# Fitting a minibinder to a helical face of enoyl-CoA hydratase

This site on an alphaproteobacterial enoyl-CoA hydratase mixes exposed methionine, leucine, isoleucine and valine with glutamates and arginines. A binder has to cover the nonpolar surface while leaving the nearby charges with water or a suitable partner.

Target sequence: MSEVLISTKGNVLEIILDRPDKGNALTPEMAEAITAALKSLSPETRVVLMKANGPDFCIGRSAAMPAPGTRATALDLRNAISDPVLDFYEVLREIPVPFITAVQGKAAGVGCAIAALADVAIAADGATFQVPEMNHDIAPTLVLNALADRISRAALARLVFTRDVIPAAEAKVLGLIGITAPADGLEAEVARVVGQLEKNSVPTVRGIKAFISMSPETSFASRKELAALINCVATAEKFR

Starting minibinder, 72 residues: SVQPEKNLSPEEQRERRLFGQEGVAEVFRDPSKADEFLKEIKEYLKGASSEKSKRAFRVQIMYAEYIKKQAQ

Predicted structure:
Amino acid sequence: MSEVLISTKGNVLEIILDRPDKGNALTPEMAEAITAALKSLSPETRVVLMKANGPDFCIGRSAAMPAPGTRATALDLRNAISDPVLDFYEVLREIPVPFITAVQGKAAGVGCAIAALADVAIAADGATFQVPEMNHDIAPTLVLNALADRISRAALARLVFTRDVIPAAEAKVLGLIGITAPADGLEAEVARVVGQLEKNSVPTVRGIKAFISMSPETSFASRKELAALINCVATAEKFR
Amino acid sequence: SVQPEKNLSPEEQRERRLFGQEGVAEVFRDPSKADEFLKEIKEYLKGASSEKSKRAFRVQIMYAEYIKKQAQ
Repeated sequence: MSEVLISTKGNVLEIILDRPDKGNALTPEMAEAITAALKSLSPETRVVLMKANGPDFCIGRSAAMPAPGTRATALDLRNAISDPVLDFYEVLREIPVPFITAVQGKAAGVGCAIAALADVAIAADGATFQVPEMNHDIAPTLVLNALADRISRAALARLVFTRDVIPAAEAKVLGLIGITAPADGLEAEVARVVGQLEKNSVPTVRGIKAFISMSPETSFASRKELAALINCVATAEKFR
Repeated sequence: SVQPEKNLSPEEQRERRLFGQEGVAEVFRDPSKADEFLKEIKEYLKGASSEKSKRAFRVQIMYAEYIKKQAQ
């Protein structure tokens, strides 16, 4: 039974979360399947699109916490819980082409991080976002790591400390997502954005994604040189 | 319009690889060439005397390493 549907449609790798009866809560098997597909990405792929079946995008992680009373060290928890999630976020962050998410319903915890790791997250008006981990006395530093360079420190603290469920319009103002659409227009807006990116060549989409990926950790002087390097290397492919 | 020189000496070809970004362009087209390029450009970085040259080589290293990592 597949909990993730992965297919190539033209120049788009489409990833569909397909565990709707469980709110698409992310399992290790789902993360492994997505990771494998992204690591074997066709050189002709221009866009990765992630969407979800059912009423919700992803309500969190399907994690097996140790039974109450079980002795677990910090290293045990790192190996079993933290590193698998952090490695998955790194895979998503390092997608070498534009990464688009289509978000309906709830995006919570891991689901909020996945949605916001997209270069463009497109959300239905009724979509909601939450980082609820402190309701369970868990520090959500994994989600914070995924979001730290995307939204302001004040927005991060607000999300974590209040655990508020925030609507799509507010998520857009905070910078968690890029676009909102009416529920009955979400599919059309996703198709519009993906269709625009499909018109670009592979060198172009890979070049711009490389710059977006590397620039936050690069000084201004080095970013100037990186900008020229990527622009020229990618553009020169059009004159071969 | 700008046209590259066609009949280049081996020395001119090497200069285009490193200073003209042709080596990184080869890595971009074929990531399997990344290790050879990285070895070569790191040697040039050791010999670089100007900060402009050092920055250009470091950025080329960054990009080639990014491409290598993405290619598995």

All structures and shifts in binding here come from computation, not measurement. Each variant makes one or more swaps in the template, the best design so far. Target residues are labelled as such, and all others belong to the binder.

## Helix 3 and the tail

Relative to the template, Y66F+K69Q weakens the predicted association. Y66 lies against target A210, S213 and M214, while K69 forms salt bridges with target E90 and E94. The variant cannot be placed reliably. Losing the positive charge is a plausible cost, though inseparable here from losing the hydroxyl.

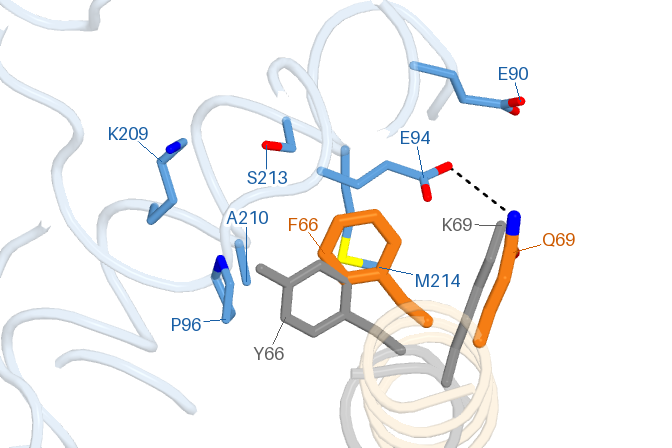
Y66F+K69Q near target E90, E94 and M214, with old side chains gray, new ones orange and target residues blue. The close-ups each come from a single predicted structure, whose polar contacts are dashed; some don't hold up in repeat predictions, and the text doesn't count them.

Q72D, compared with the template, is predicted to reduce affinity. Q72 only grazes target K39, and the variant's placement is uncertain. Aspartate might be expected to suit a lysine, so the contacts do not explain the loss.

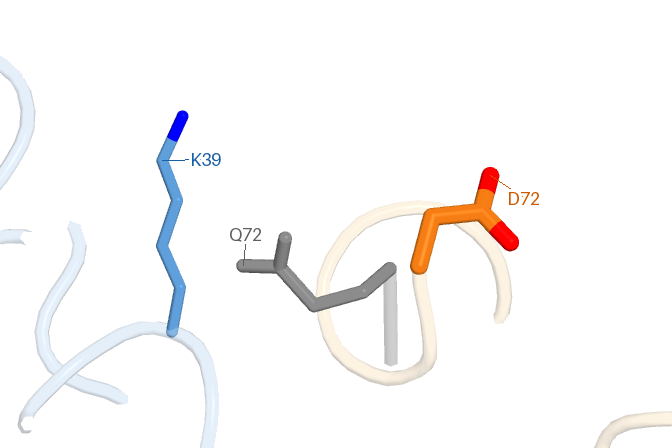
Q72D beside target K39.

Against the target, the Y63F form is modelled to perform better, and it becomes the template. The ring keeps target M214, L229 and I230 but leaves target V233. Elsewhere, A25 gains target V233, F28 trades target E237 for target R206 and A234, and V24 loses target L229. This nonpolar patch probably accommodates a ring more easily without a hydroxyl to desolvate.

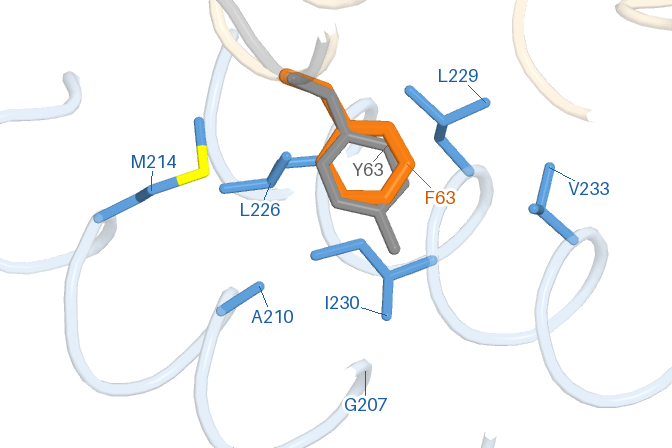
Y63F among target M214, L229, I230 and V233.

## The contact faces of helices 1 and 3

Predicted binding with R29Y+K69Y worsens sharply. In the template, R29 pairs with target E237, despite the like charge of target R240 nearby, and K69 pairs with target E90 and E94. No dependable pose emerges, plausibly because neutral tyrosines cannot replace these salt bridges.

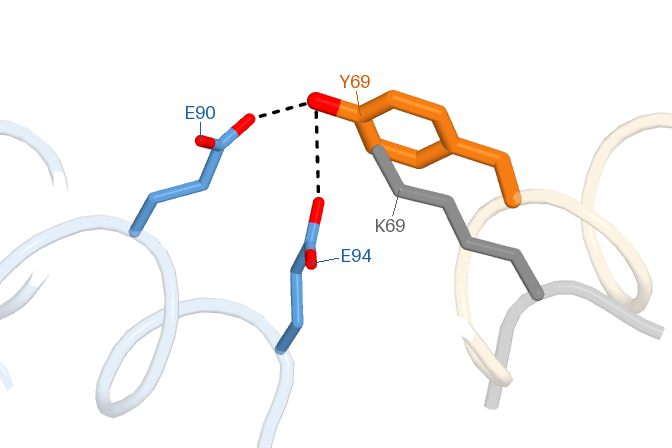
K69Y beside target E90 and E94.

F28Y+I61L weakens the computed association relative to the template. F28 nestles among target P203, R206, V233 and A234, whereas I61 makes no lasting target contact. An added hydroxyl may fit that niche poorly, but the variant's pose is unresolved and I61L could also contribute.

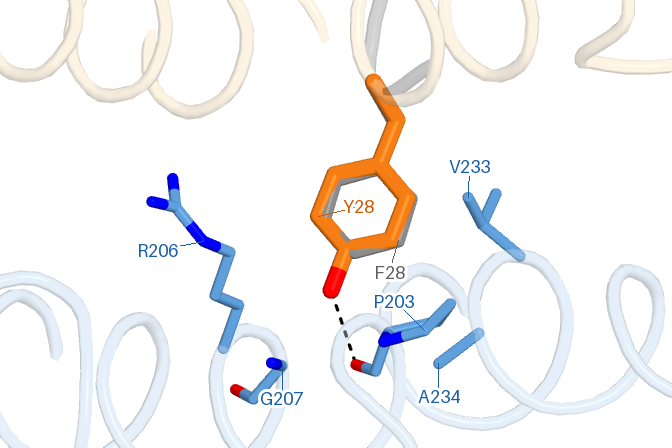
F28Y with target P203, R206, V233 and A234.

F28W+R29K is predicted to have lower affinity than the template. It enlarges the ring beside target P203 and V233 and shortens the cation facing target E237. The new contacts are uncertain, but keeping an aromatic and a positive charge appears insufficient, which suggests that shape matters.

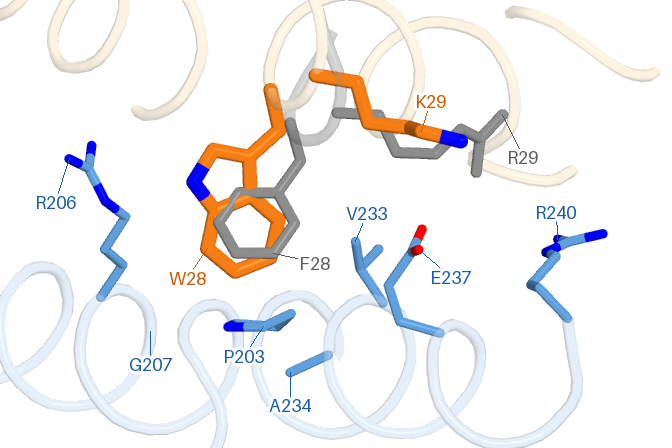
F28W+R29K near target P203, V233, E237 and R240.

The R55Y+F63I form is expected to perform far worse than the template. R55 rests on target A221 and S222, and F63 covers target M214, L229 and I230. The variant finds no convincing placement. Branched isoleucine may cover less than the ring does, though either swap could be responsible.

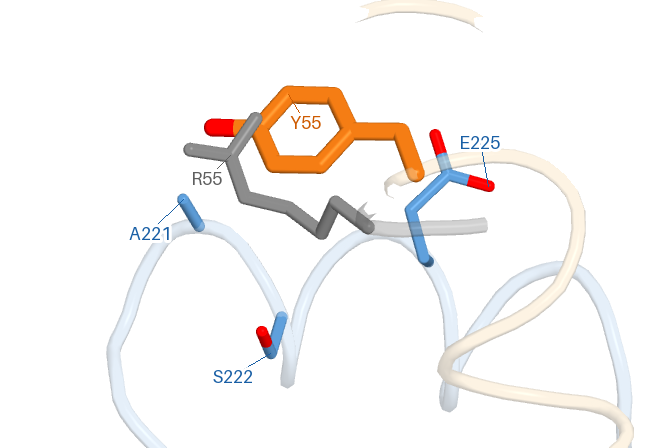
R55Y, laid onto the template's pose, near target A221, S222 and E225.

Modelled binding with F28S+A56R worsens greatly. Serine is too small to fill the F28 niche beside target P203 and V233, and arginine adds bulk where A56 just brushes target E225. Without a trustworthy pose, both a cavity and crowding remain possible causes.

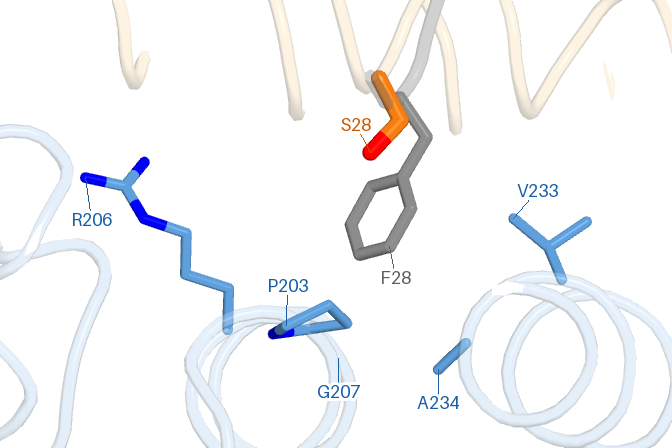
F28S, overlaid on the template's pose, with target P203, R206, V233 and A234.

## Helix 1 opposite target L229

Relative to the template, F19M+Q21Y greatly strengthens the predicted association, and both swaps are carried forward. Q21 touches only target L229. Y21 spreads over target A228, L229, C232 and V233, and hydrogen-bonds to target E225 and the backbone of target L229. V24 also regains target L229. Tyrosine's broad ring and polar tip probably explain the gain, since neither F19 nor M19 holds a target contact, but no variant separates the swaps.

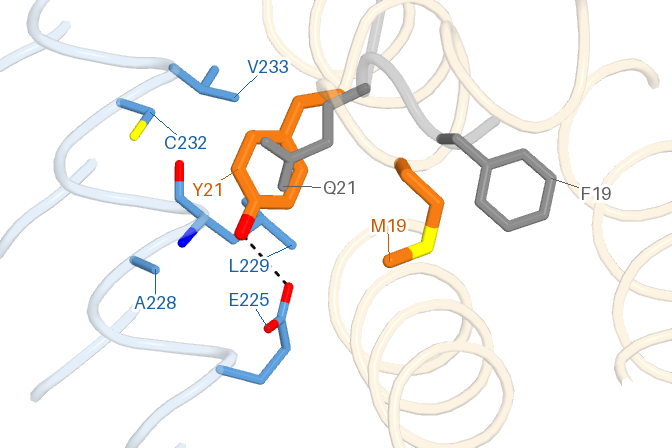
F19M+Q21Y with target E225, A228, L229, C232 and V233.

## Helix 3 near target A210 and R206

Y66Q, compared with the template, is predicted to reduce affinity. Glutamine keeps target A210 and M214 and hydrogen-bonds to target E94, but loses target S213. F63 picks up target A210 and L226. These additions apparently fail to repay the loss of the aromatic surface.

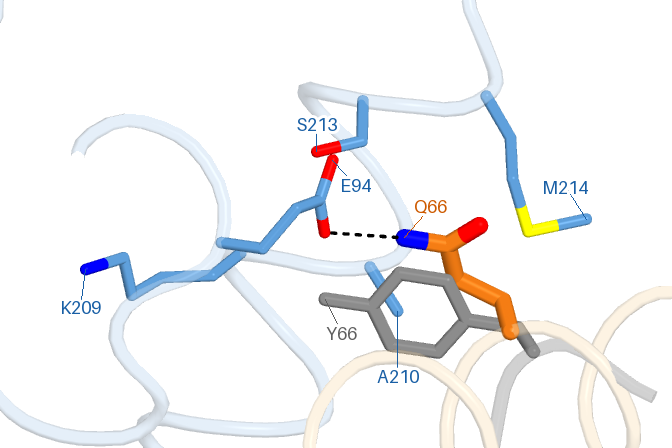
Y66Q among target E94, A210, S213 and M214.

The F37K+I67L form is computed to perform better, and it becomes the template. Neither original residue steadily touches the target; afterwards K37 still does not, and L67 only skims target R206. V24 gains target V233, while F28 reaches target E237 and forms a backbone hydrogen bond with target R206. Y21 gives up target A228 and V233 and its hydrogen bond to target E225. The benefit may be indirect, through a resettling of the helices, and cannot be assigned to either swap.

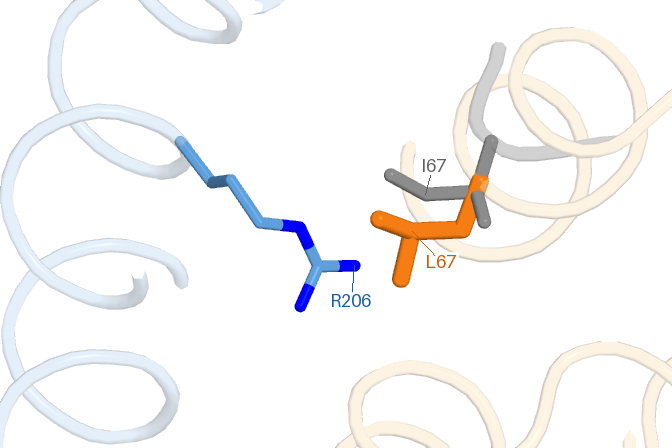
I67L beside target R206.

## Around target V233 and the charged rim

Predicted binding with A25L+F28I worsens sharply. A25 sits against target V233, which F28 also covers along with target P203, R206, A234 and E237. The variant has no reliable bound arrangement. Leucine may crowd a close approach, and isoleucine may lack the ring's reach.

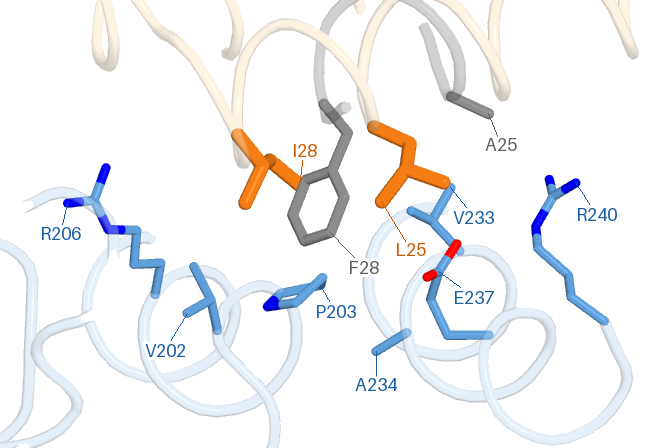
A25L+F28I near target P203, R206, V233 and E237.

R29W+Q60Y greatly weakens the modelled association relative to the template. W29 stays against target E237 and R240 but cannot form the salt bridge. Y60 retains target L229 and adds a hydrogen bond to target E225. Although F63, K69 and Q70 gain contacts, V24 leaves target V233, and Y21 loses target C232 and its bond to the backbone of target L229. Lost charge pairing and a disturbed helix 1 could both contribute.

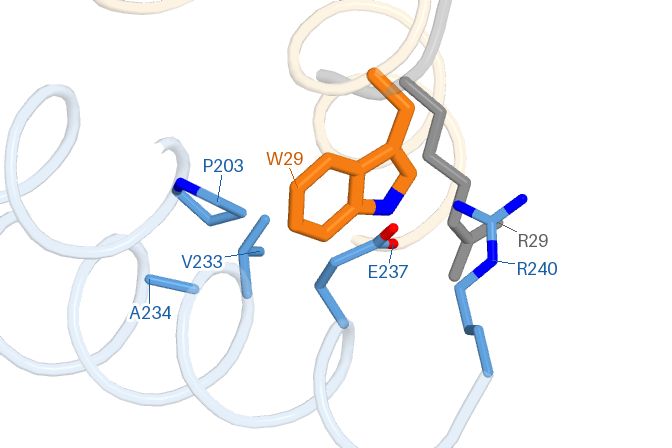
R29W with target V233, E237 and R240.

R55Y+Q70R is predicted to leave affinity far below the template's. Y55 keeps target A221 and S222 but loses the contact R55 now makes with target E225. R70 forms a salt bridge with target E94, replacing Q70's hydrogen bond to that residue's backbone. V24 loses target V233, and Y66 loses target S213. Both variants containing R55Y fare far worse, which casts suspicion on it without isolating it.

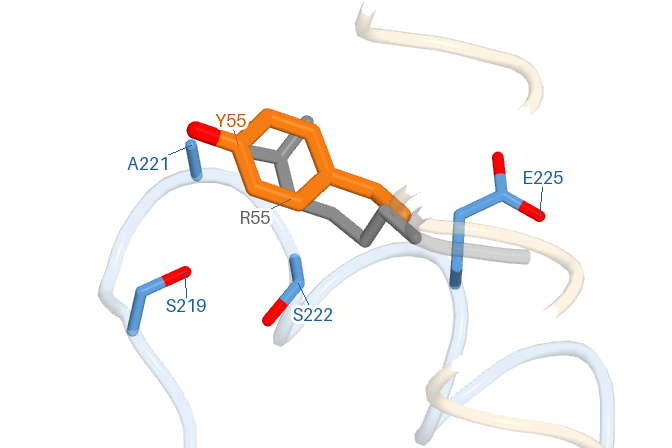
R55Y beside target A221, S222 and E225.

Against the target, the V24Y+A25Y form is expected to perform far worse than the template. Both positions lose target V233, with Y24 retaining target L229 and Y25 meeting target E237. F28 and R29 no longer lean on target E237, and F28's backbone hydrogen bond with target R206 disappears. Despite new contacts for Y21 and F63, the larger rings seem to displace this end of helix 1.

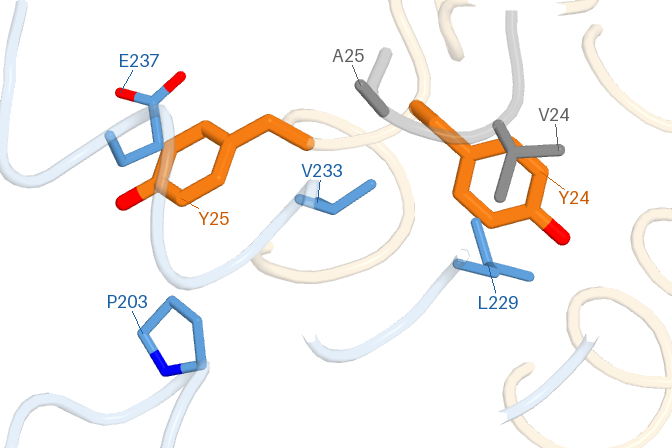
V24Y+A25Y near target L229, V233 and E237.

## The whole interface

The best design carries F19M+Q21Y+F37K+Y63F+I67L. It is predicted to bind far better than the start, and its interface is modelled with confidence.

Final sequence: SVQPEKNLSPEEQRERRLMGYEGVAEVFRDPSKADEKLKEIKEYLKGASSEKSKRAFRVQIMFAEYLKKQAQ

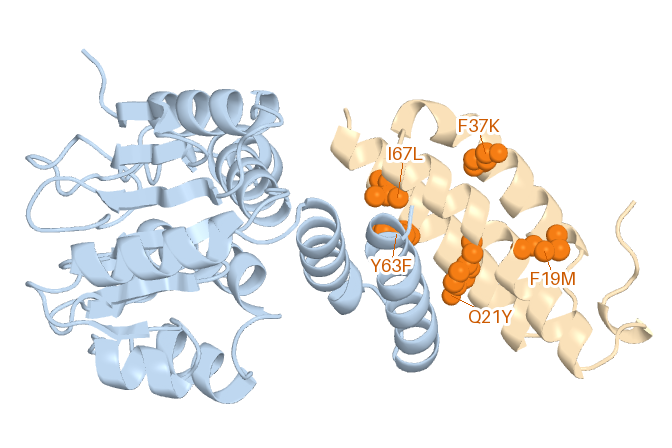
The final complex, with the target pale blue, the binder pale orange and side chains that differ from the start as orange spheres.

The predictions favor aromatic cover for the target's nonpolar face: tyrosine at binder position 21 to reach the backbone of target L229, phenylalanine at 28 beside target P203 and V233, phenylalanine at 63 over target M214 and I230, and tyrosine at 66 near target A210 and S213. Single swaps support the choices at 63 and 66, while the others rest on paired changes.

They also favor compact side chains at binder positions 24 and 25, and R29 and K69 opposite the target's glutamates, with R55, Q60, Q70 and Q72 retained. K37 and L67 appear helpful together despite little direct contact. The predictions disfavor crowding target V233, replacing F28, or trading rim charges for rings, and a new hydrogen bond or salt bridge brings no expected net gain in the variants that sacrifice a contacting ring or arginine along the way.